Researcher: The surface this nanobody covers on the bacterial protein BolA takes in the end of a helix, the loop and strand that follow it, and a few neighbouring polar residues.

The target sequence is: MSRLMNRKQRIETALQKNLALAHLEVDDESSGHQVPQGSESHFKVVAVSNDFENKTKVARHRLINDFLKDEFKMGLHALSLHLYTNEEWQMQKAKGAPKTPDCQRMKK

The starting binder is: QVQLQESGGGLVQAGGSLRLSCAASGSDSAFLQMTWYRQAPGKQREWVATMNANGRTGYASSVEGRFTLSRDNAKNTVYLQMNSLKPEDTAVYYCNLLLDGISYWGQGTQVTVSS

Structure prediction before any mutation:
Amino acid sequence: MSRLMNRKQRIETALQKNLALAHLEVDDESSGHQVPQGSESHFKVVAVSNDFENKTKVARHRLINDFLKDEFKMGLHALSLHLYTNEEWQMQKAKGAPKTPDCQRMKK
Amino acid sequence: QVQLQESGGGLVQAGGSLRLSCAASGSDSAFLQMTWYRQAPGKQREWVATMNANGRTGYASSVEGRFTLSRDNAKNTVYLQMNSLKPEDTAVYYCNLLLDGISYWGQGTQVTVSS
Repeated sequence: MSRLMNRKQRIETALQKNLALAHLEVDDESSGHQVPQGSESHFKVVAVSNDFENKTKVARHRLINDFLKDEFKMGLHALSLHLYTNEEWQMQKAKGAPKTPDCQRMKK
Repeated sequence: QVQLQESGGGLVQAGGSLRLSCAASGSDSAFLQMTWYRQAPGKQREWVATMNANGRTGYASSVEGRFTLSRDNAKNTVYLQMNSLKPEDTAVYYCNLLLDGISYWGQGTQVTVSS
């Protein structure tokens, strides 16, 4: 690795290596929680891939958590996951952007 | 440093074919992901197709079965073969390459499909 990456960049890279992505958003939401600035502990991920076809919501979440298991070991505390096929994403965009759940709840 | 050049656009009749190329210069590193997007005038840019470093591909439903991705690593070039073109495929096509965590964009190539 010729350059240091922060957690946002590491999450982006891990997902791009493992999925054929139509869209990806990775947002550090740590500032919305009672943690020190720079903690990189809470992230929102919106990922669009037809690799999610024929997978339940639970199966999709498990897949992403597995790709990011090293980040959880190194201080990632919570992920807010919004995982769509491209068809689901087009329907979701017609209804408006997804919201992050209440920042005071911890999610895996 | 890394520069992308799209080519292969042009005017074609409906039902015809075009092959778009995206040539990367300024790097010997392997690509992590290549993605094609397109944008028609007055519309939002839309995803067309993706190939990641492992050769895994995905296509928008509007193009699946008609468009095919390939790449030539020796030339640092990715291709989008577009068959059975329709007027609704008319757009500027952009390639996007992910290399070592950095995303690069080309200037785009115009595809126009006449009826």

How do they meet?

Modeller: The structures and binding effects here are all computed, not measured. Numbering runs sequentially along each chain, without an antibody scheme. The binder's Leu32, Gln33 and Leu98 rest against target Gln16 and Lys17. In CDR2, Thr50, Asn52 and Asn54 hydrogen-bond to the target backbone, Arg56 forms a salt bridge with target Asp51, and the Tyr59 backbone bonds to target Asn50. Framework Trp47 covers target Ala22 and Asn86.

Researcher: With N54S and G101I, would the complex be more or less stable?

Modeller: Far less stable, by prediction, so both are dropped. In CDR3, Ile101 reaches target Met5, where glycine had no steady contact, but Ser54 loses the bond to the target's Lys17 backbone. Binder Gln33 and Arg56 also lose their packing against target Gln16 and Asp51. Neither mutation can be blamed alone.

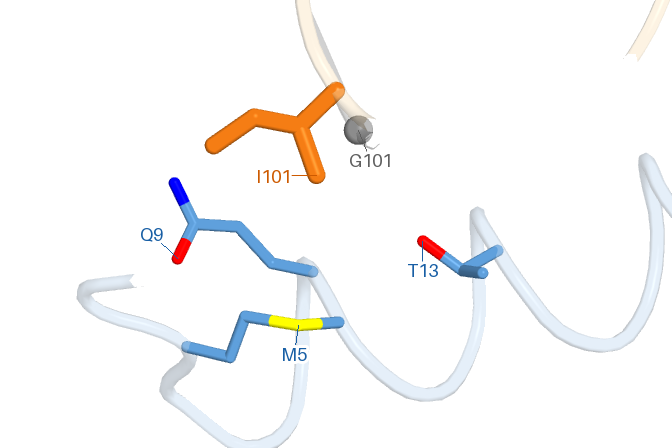
G101I near target Met5, Gln9 and Thr13, with the old side chain gray, the new one orange and target residues blue. The close-ups each come from a single predicted structure, whose polar contacts are dashed; the description keeps to bonds found in a majority of the models.

Researcher: Does the L98K, I102R variant enhance binding?

Modeller: Yes, predicted binding improves, making this the best design so far. In CDR3, Lys98 lies against target Gln16 as leucine did. Ile102 had no steady contact, and Arg102 sits near target Arg3, a like charge. These contacts don't explain the gain.

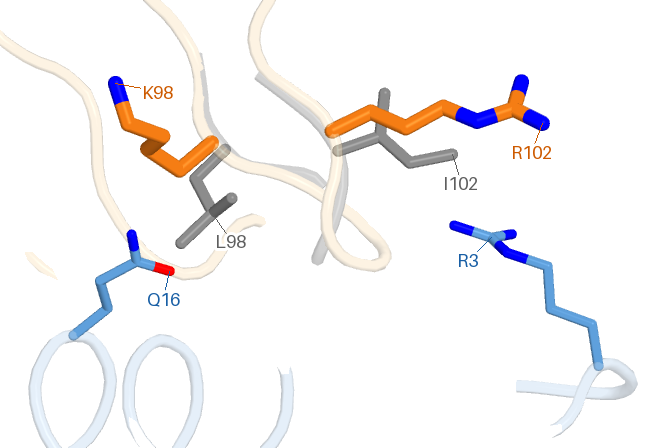
L98K and I102R with target Arg3 and Gln16.

Researcher: Does adding K98Q make it bind less or more avidly?

Modeller: About equally avidly in the model, so Lys98 stays. Glutamine keeps the contact with target Gln16 and adds a hydrogen bond to it, which may merely replace one with water.

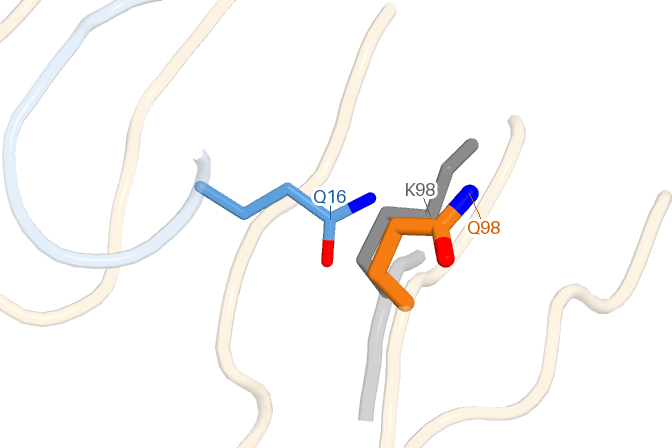
K98Q beside target Gln16.

Researcher: Do L32I and Q33I compromise recognition, or help it?

Modeller: Predicted recognition is severely compromised, and neither is kept. In CDR1, Leu32 rests on target Thr13, while Gln33 contacts target Leu21 and bonds to its backbone. Isoleucine branches close to the main chain and has no polar group, which might spoil that fit. The variant cannot be placed reliably, however, so its contacts are unknown.

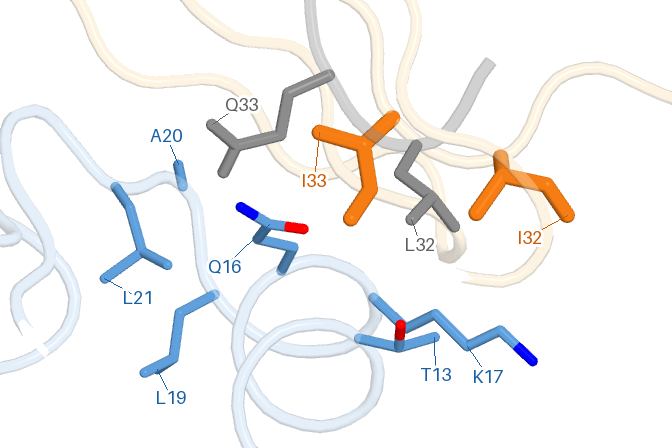
L32I and Q33I with target Thr13, Gln16, Lys17 and Leu21.

Researcher: Do T57Q and G58A reduce binding or increase it?

Modeller: They sharply reduce predicted binding and are discarded. Both CDR2 positions only graze target Ala20, before and after, but binder Tyr59 loses its backbone bond to target Asn50. Added bulk may displace this stretch, though the two effects aren't separated.

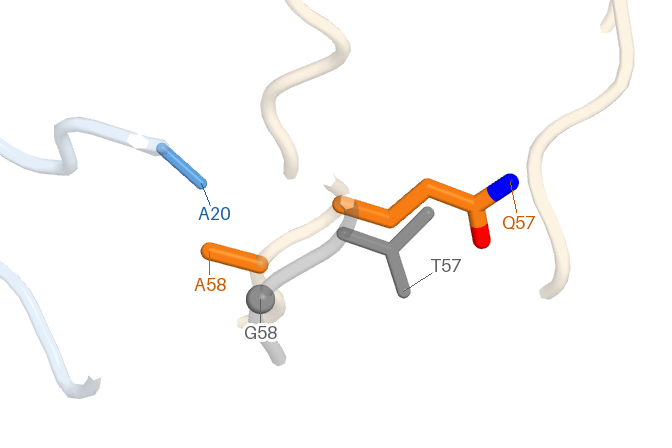
T57Q and G58A near target Ala20.

Researcher: Is the binder improved by D100E?

Modeller: It appears so: predicted binding improves, and Glu100 joins Lys98 and Arg102 in the best design so far. Asp100 made a backbone hydrogen bond to target Arg3, whereas glutamate lies against target Met5 and Thr13. Its extra methylene plausibly helps CDR3 reach that surface.

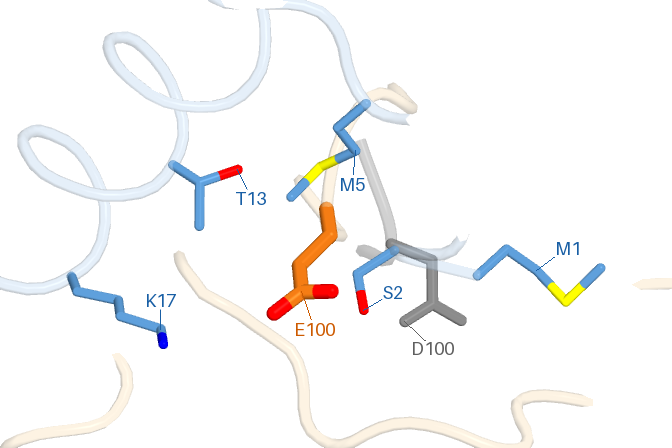
D100E with target Met5, Thr13 and Lys17.

Researcher: If S29I went in, would the complex be more or less stable?

Modeller: Much less stable, as computed, so Ser29 stays. Neither residue holds a contact with the target, yet binder Leu32 comes away from target Thr13, Gln16 and Lys17. The bulkier, nonpolar side chain probably reshapes CDR1.

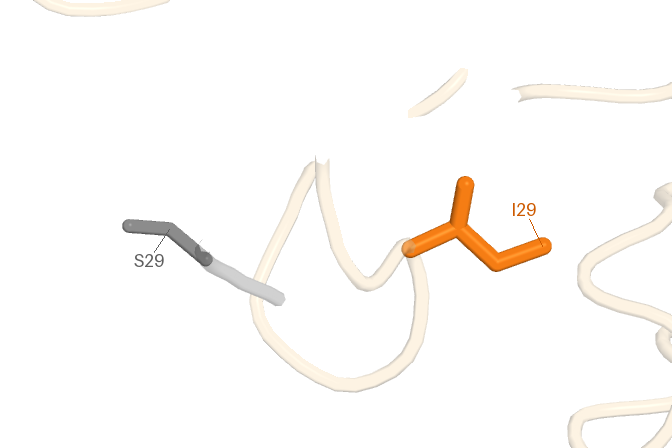
S29I, with the old binder laid onto the new pose and no target residue close enough to draw.

Researcher: Does T57S with Y59W enhance binding?

Modeller: No, predicted binding falls, and the pair is left out. Position 57 still skims target Ala20, and Trp59 retains the backbone bond to target Asn50. Farther off, binder Gln33 loses its bond to the target's Leu21 backbone, which suggests a shift in how the binder sits.

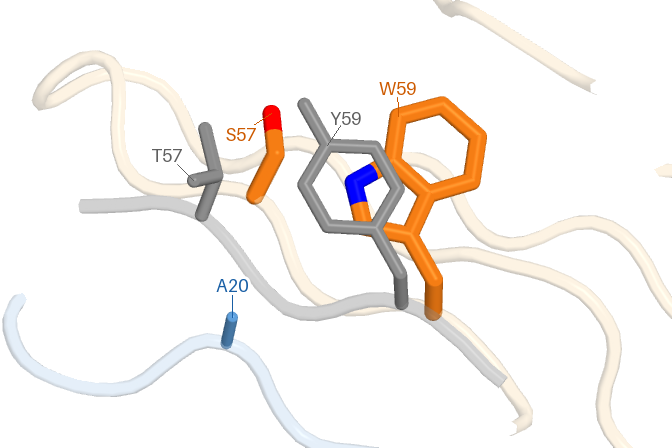
T57S and Y59W near target Ala20.

Researcher: Does the A53G, N54I variant bind less or more avidly than the best design so far?

Modeller: About equally avidly, by prediction, so it isn't adopted. Position 53 has no steady contact either way, and Ile54 gives up the bond to the target's Lys17 backbone. Possibly in compensation, binder Gln33 gains bonds to the backbone of target Gln16 and Leu19, and binder Glu100 forms a salt bridge with target Lys17.

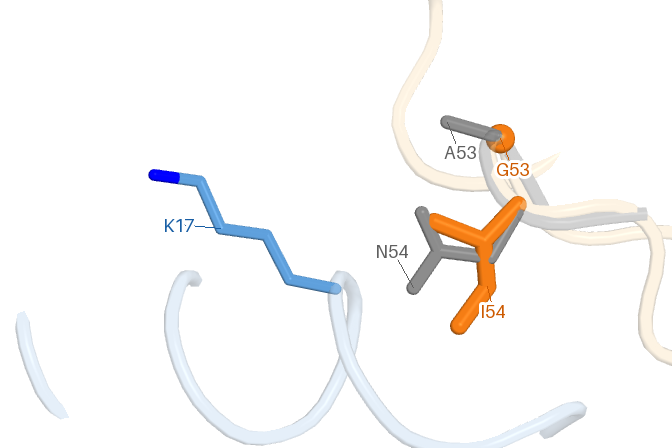
A53G and N54I beside target Lys17.

Researcher: Does N52A compromise recognition?

Modeller: No, modelled recognition is essentially unaffected, and Asn52 stays. Its amide bonds to the backbone of target Lys17 and Leu19, whereas alanine nestles against target Ala20. Binder Gln33 again picks up the backbone of target Gln16 and Leu19, perhaps covering the loss.

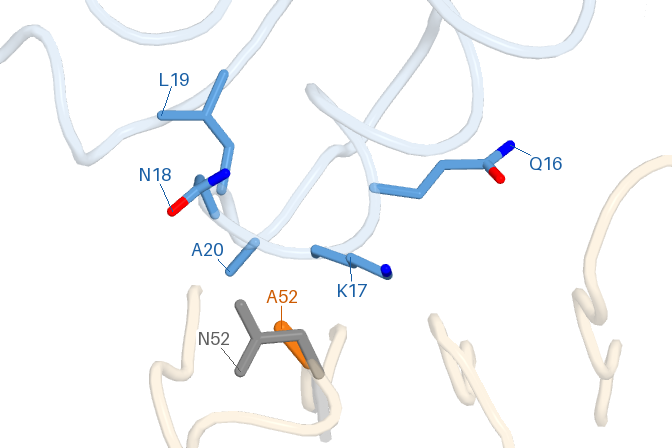
N52A with the target stretch from Gln16 to Ala20.

Researcher: Does D28T reduce binding?

Modeller: No, binding is expected to hold, and Asp28 remains. Neither side chain engages the target from this CDR1 position, so the charge seems dispensable.

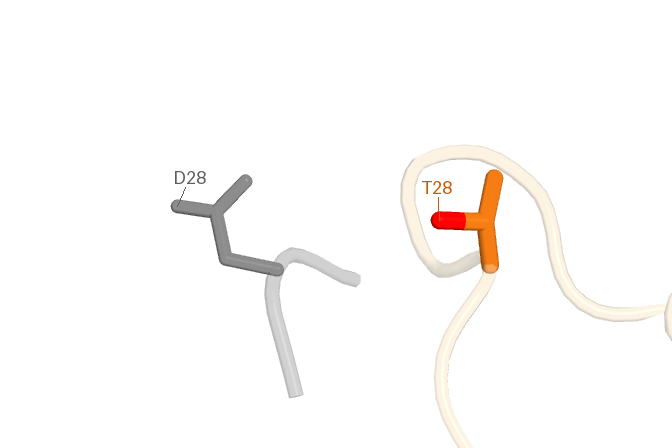
D28T, with the old binder overlaid on the new pose and no target residue near enough to show.

Researcher: Is the binder improved by E100K?

Modeller: It appears not; predicted binding hardly changes, so Glu100 stays. Lysine keeps the contact with target Thr13 but lets go of Met5. Since reversing the charge is tolerated, reach probably matters more here.

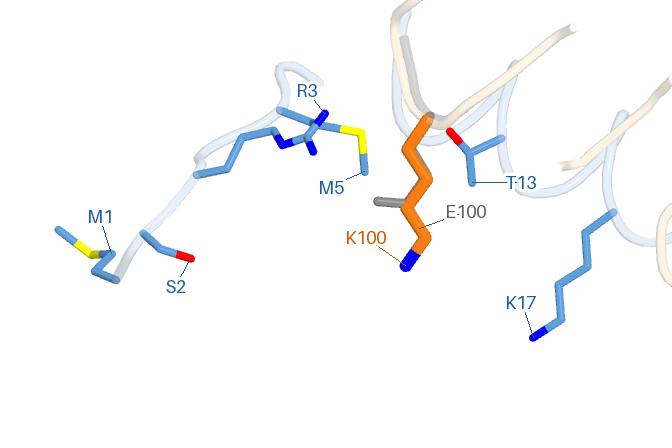
E100K with target Arg3, Met5, Thr13 and Lys17.

Researcher: Would G58M make the complex more or less stable?

Modeller: Far less stable in the prediction, so Gly58 is retained. Glycine only brushes target Ala20, while methionine spreads over target Ala20, Leu21, Ala22, Ser49 and Asn50, and binder Gln33 gains its extra backbone bonds. But binder Asn52 loses its bond to target Lys17, and binder Tyr59 its bond to target Asn50. The latter also broke in the variant containing G58A, suggesting that a side chain here wedges the surfaces apart.

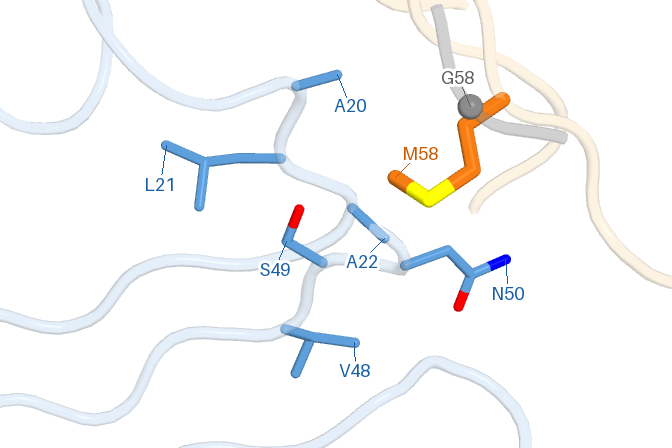
G58M among target Ala20, Leu21, Ala22, Ser49 and Asn50.

Researcher: Does N52A with A53G enhance binding?

Modeller: No, computed binding is about the same, and neither is kept. Ala52 loses asparagine's hydrogen bonds and only skims target Gln16, Leu19 and Ala20, while position 53 stays out of contact. Binder Gln33 again bonds to the backbone of target Gln16 and Leu19, which may compensate.

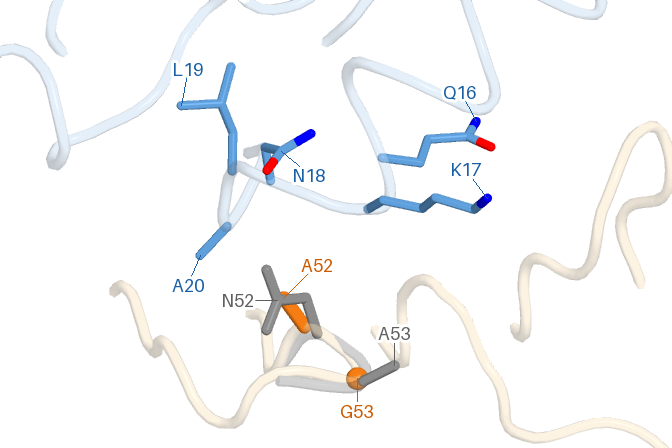
N52A and A53G with target Gln16 through Ala20.

Researcher: Does the D28T, N54I variant bind less or more avidly?

Modeller: About equally avidly, as modelled, so nothing is carried forward. Position 28 remains off the interface, and Ile54 trades the backbone bond for light contact with target Lys17 and Asn18. No new bond replaces it, so it appears nonessential.

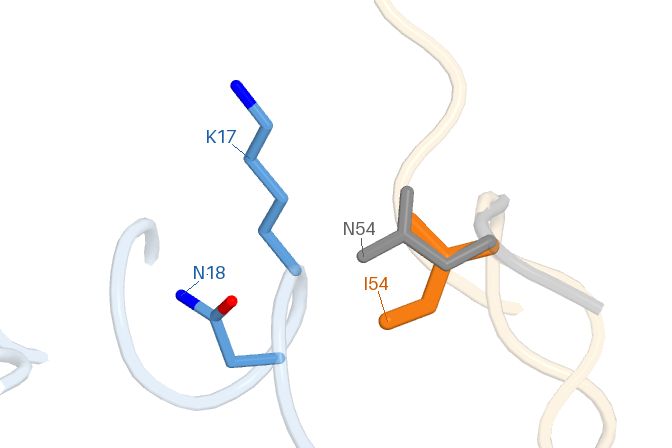
N54I beside target Lys17 and Asn18.

Researcher: Do N52A and L99E compromise recognition?

Modeller: No, predicted recognition holds, and the design stays as it is. Ala52 again sheds its bonds to the target backbone while binder Gln33 gains others. In CDR3, leucine and glutamate at 99 both merely graze target Gln16, which may be why such different chemistry is tolerated.

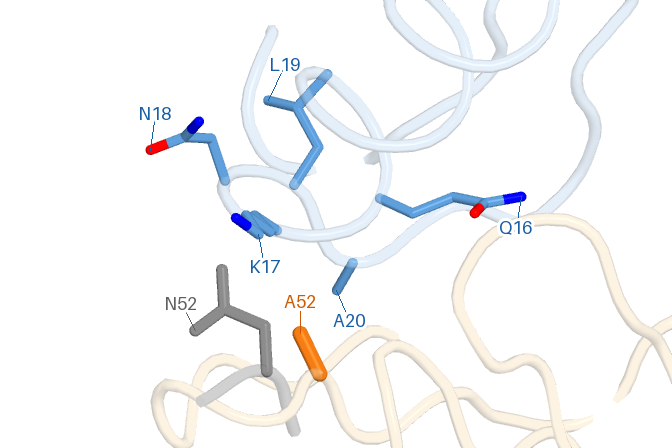
N52A alongside target Gln16 through Ala20.

Researcher: Is the binder improved by A30E with N54I?

Modeller: It appears not; expected binding is much the same, and neither is adopted. Position 30 in CDR1 has no lasting target contact before or after. Ile54 again gives up the backbone bond and brushes target Lys17 and Asn18.

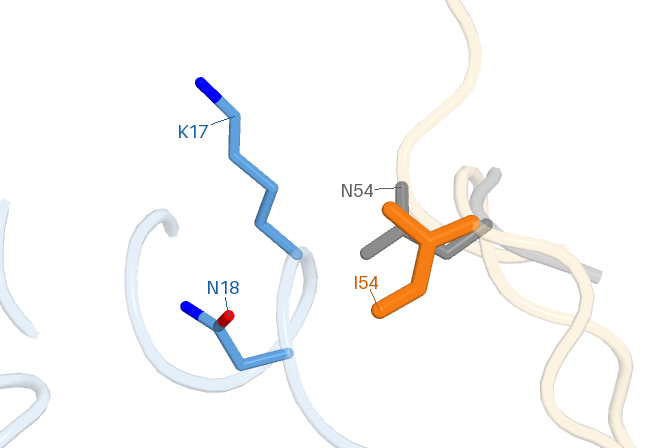
N54I near target Lys17 and Asn18.

Researcher: Which design is best overall?

Modeller: The one carrying L98K, D100E and I102R, all in CDR3. It is predicted to bind better than the start, and its interface is modelled with confidence.

Its sequence is: QVQLQESGGGLVQAGGSLRLSCAASGSDSAFLQMTWYRQAPGKQREWVATMNANGRTGYASSVEGRFTLSRDNAKNTVYLQMNSLKPEDTAVYYCNLKLEGRSYWGQGTQVTVSS

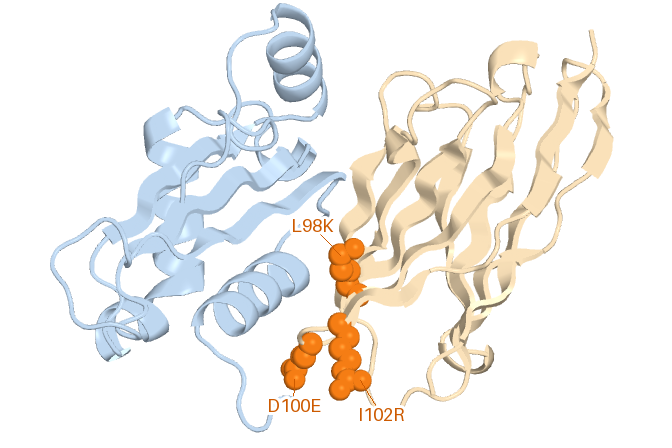
The final complex, with the target pale blue, the binder pale orange and side chains that differ from the start as orange spheres.

Researcher: What does this target want from a binder?

Modeller: The predictions favor polar partners for the exposed target backbone from Lys17 to Leu21, supplied by binder Gln33, Thr50, Asn52 and Asn54, although either asparagine can be spared in some variants. They also favor binder Leu32 against the target helix and a long side chain at 100, of either charge, reaching target Thr13. Lysine and glutamine serve about equally at binder position 98, while the separate contribution of Arg102 is unknown. Binder Trp47 supplies an aromatic face and Arg56 a positive partner for target Asp51, though these, like Thr50, are never varied.

The predictions also favor keeping binder Ser29 small and Gly58 without a side chain, apparently to preserve Leu32's fit and Tyr59's backbone bond to target Asn50. They argue against paired isoleucines at 32 and 33, T57S with Y59W, and N54S with G101I. On this surface, they disfavor added bulk that disturbs existing contacts, even when it makes new ones.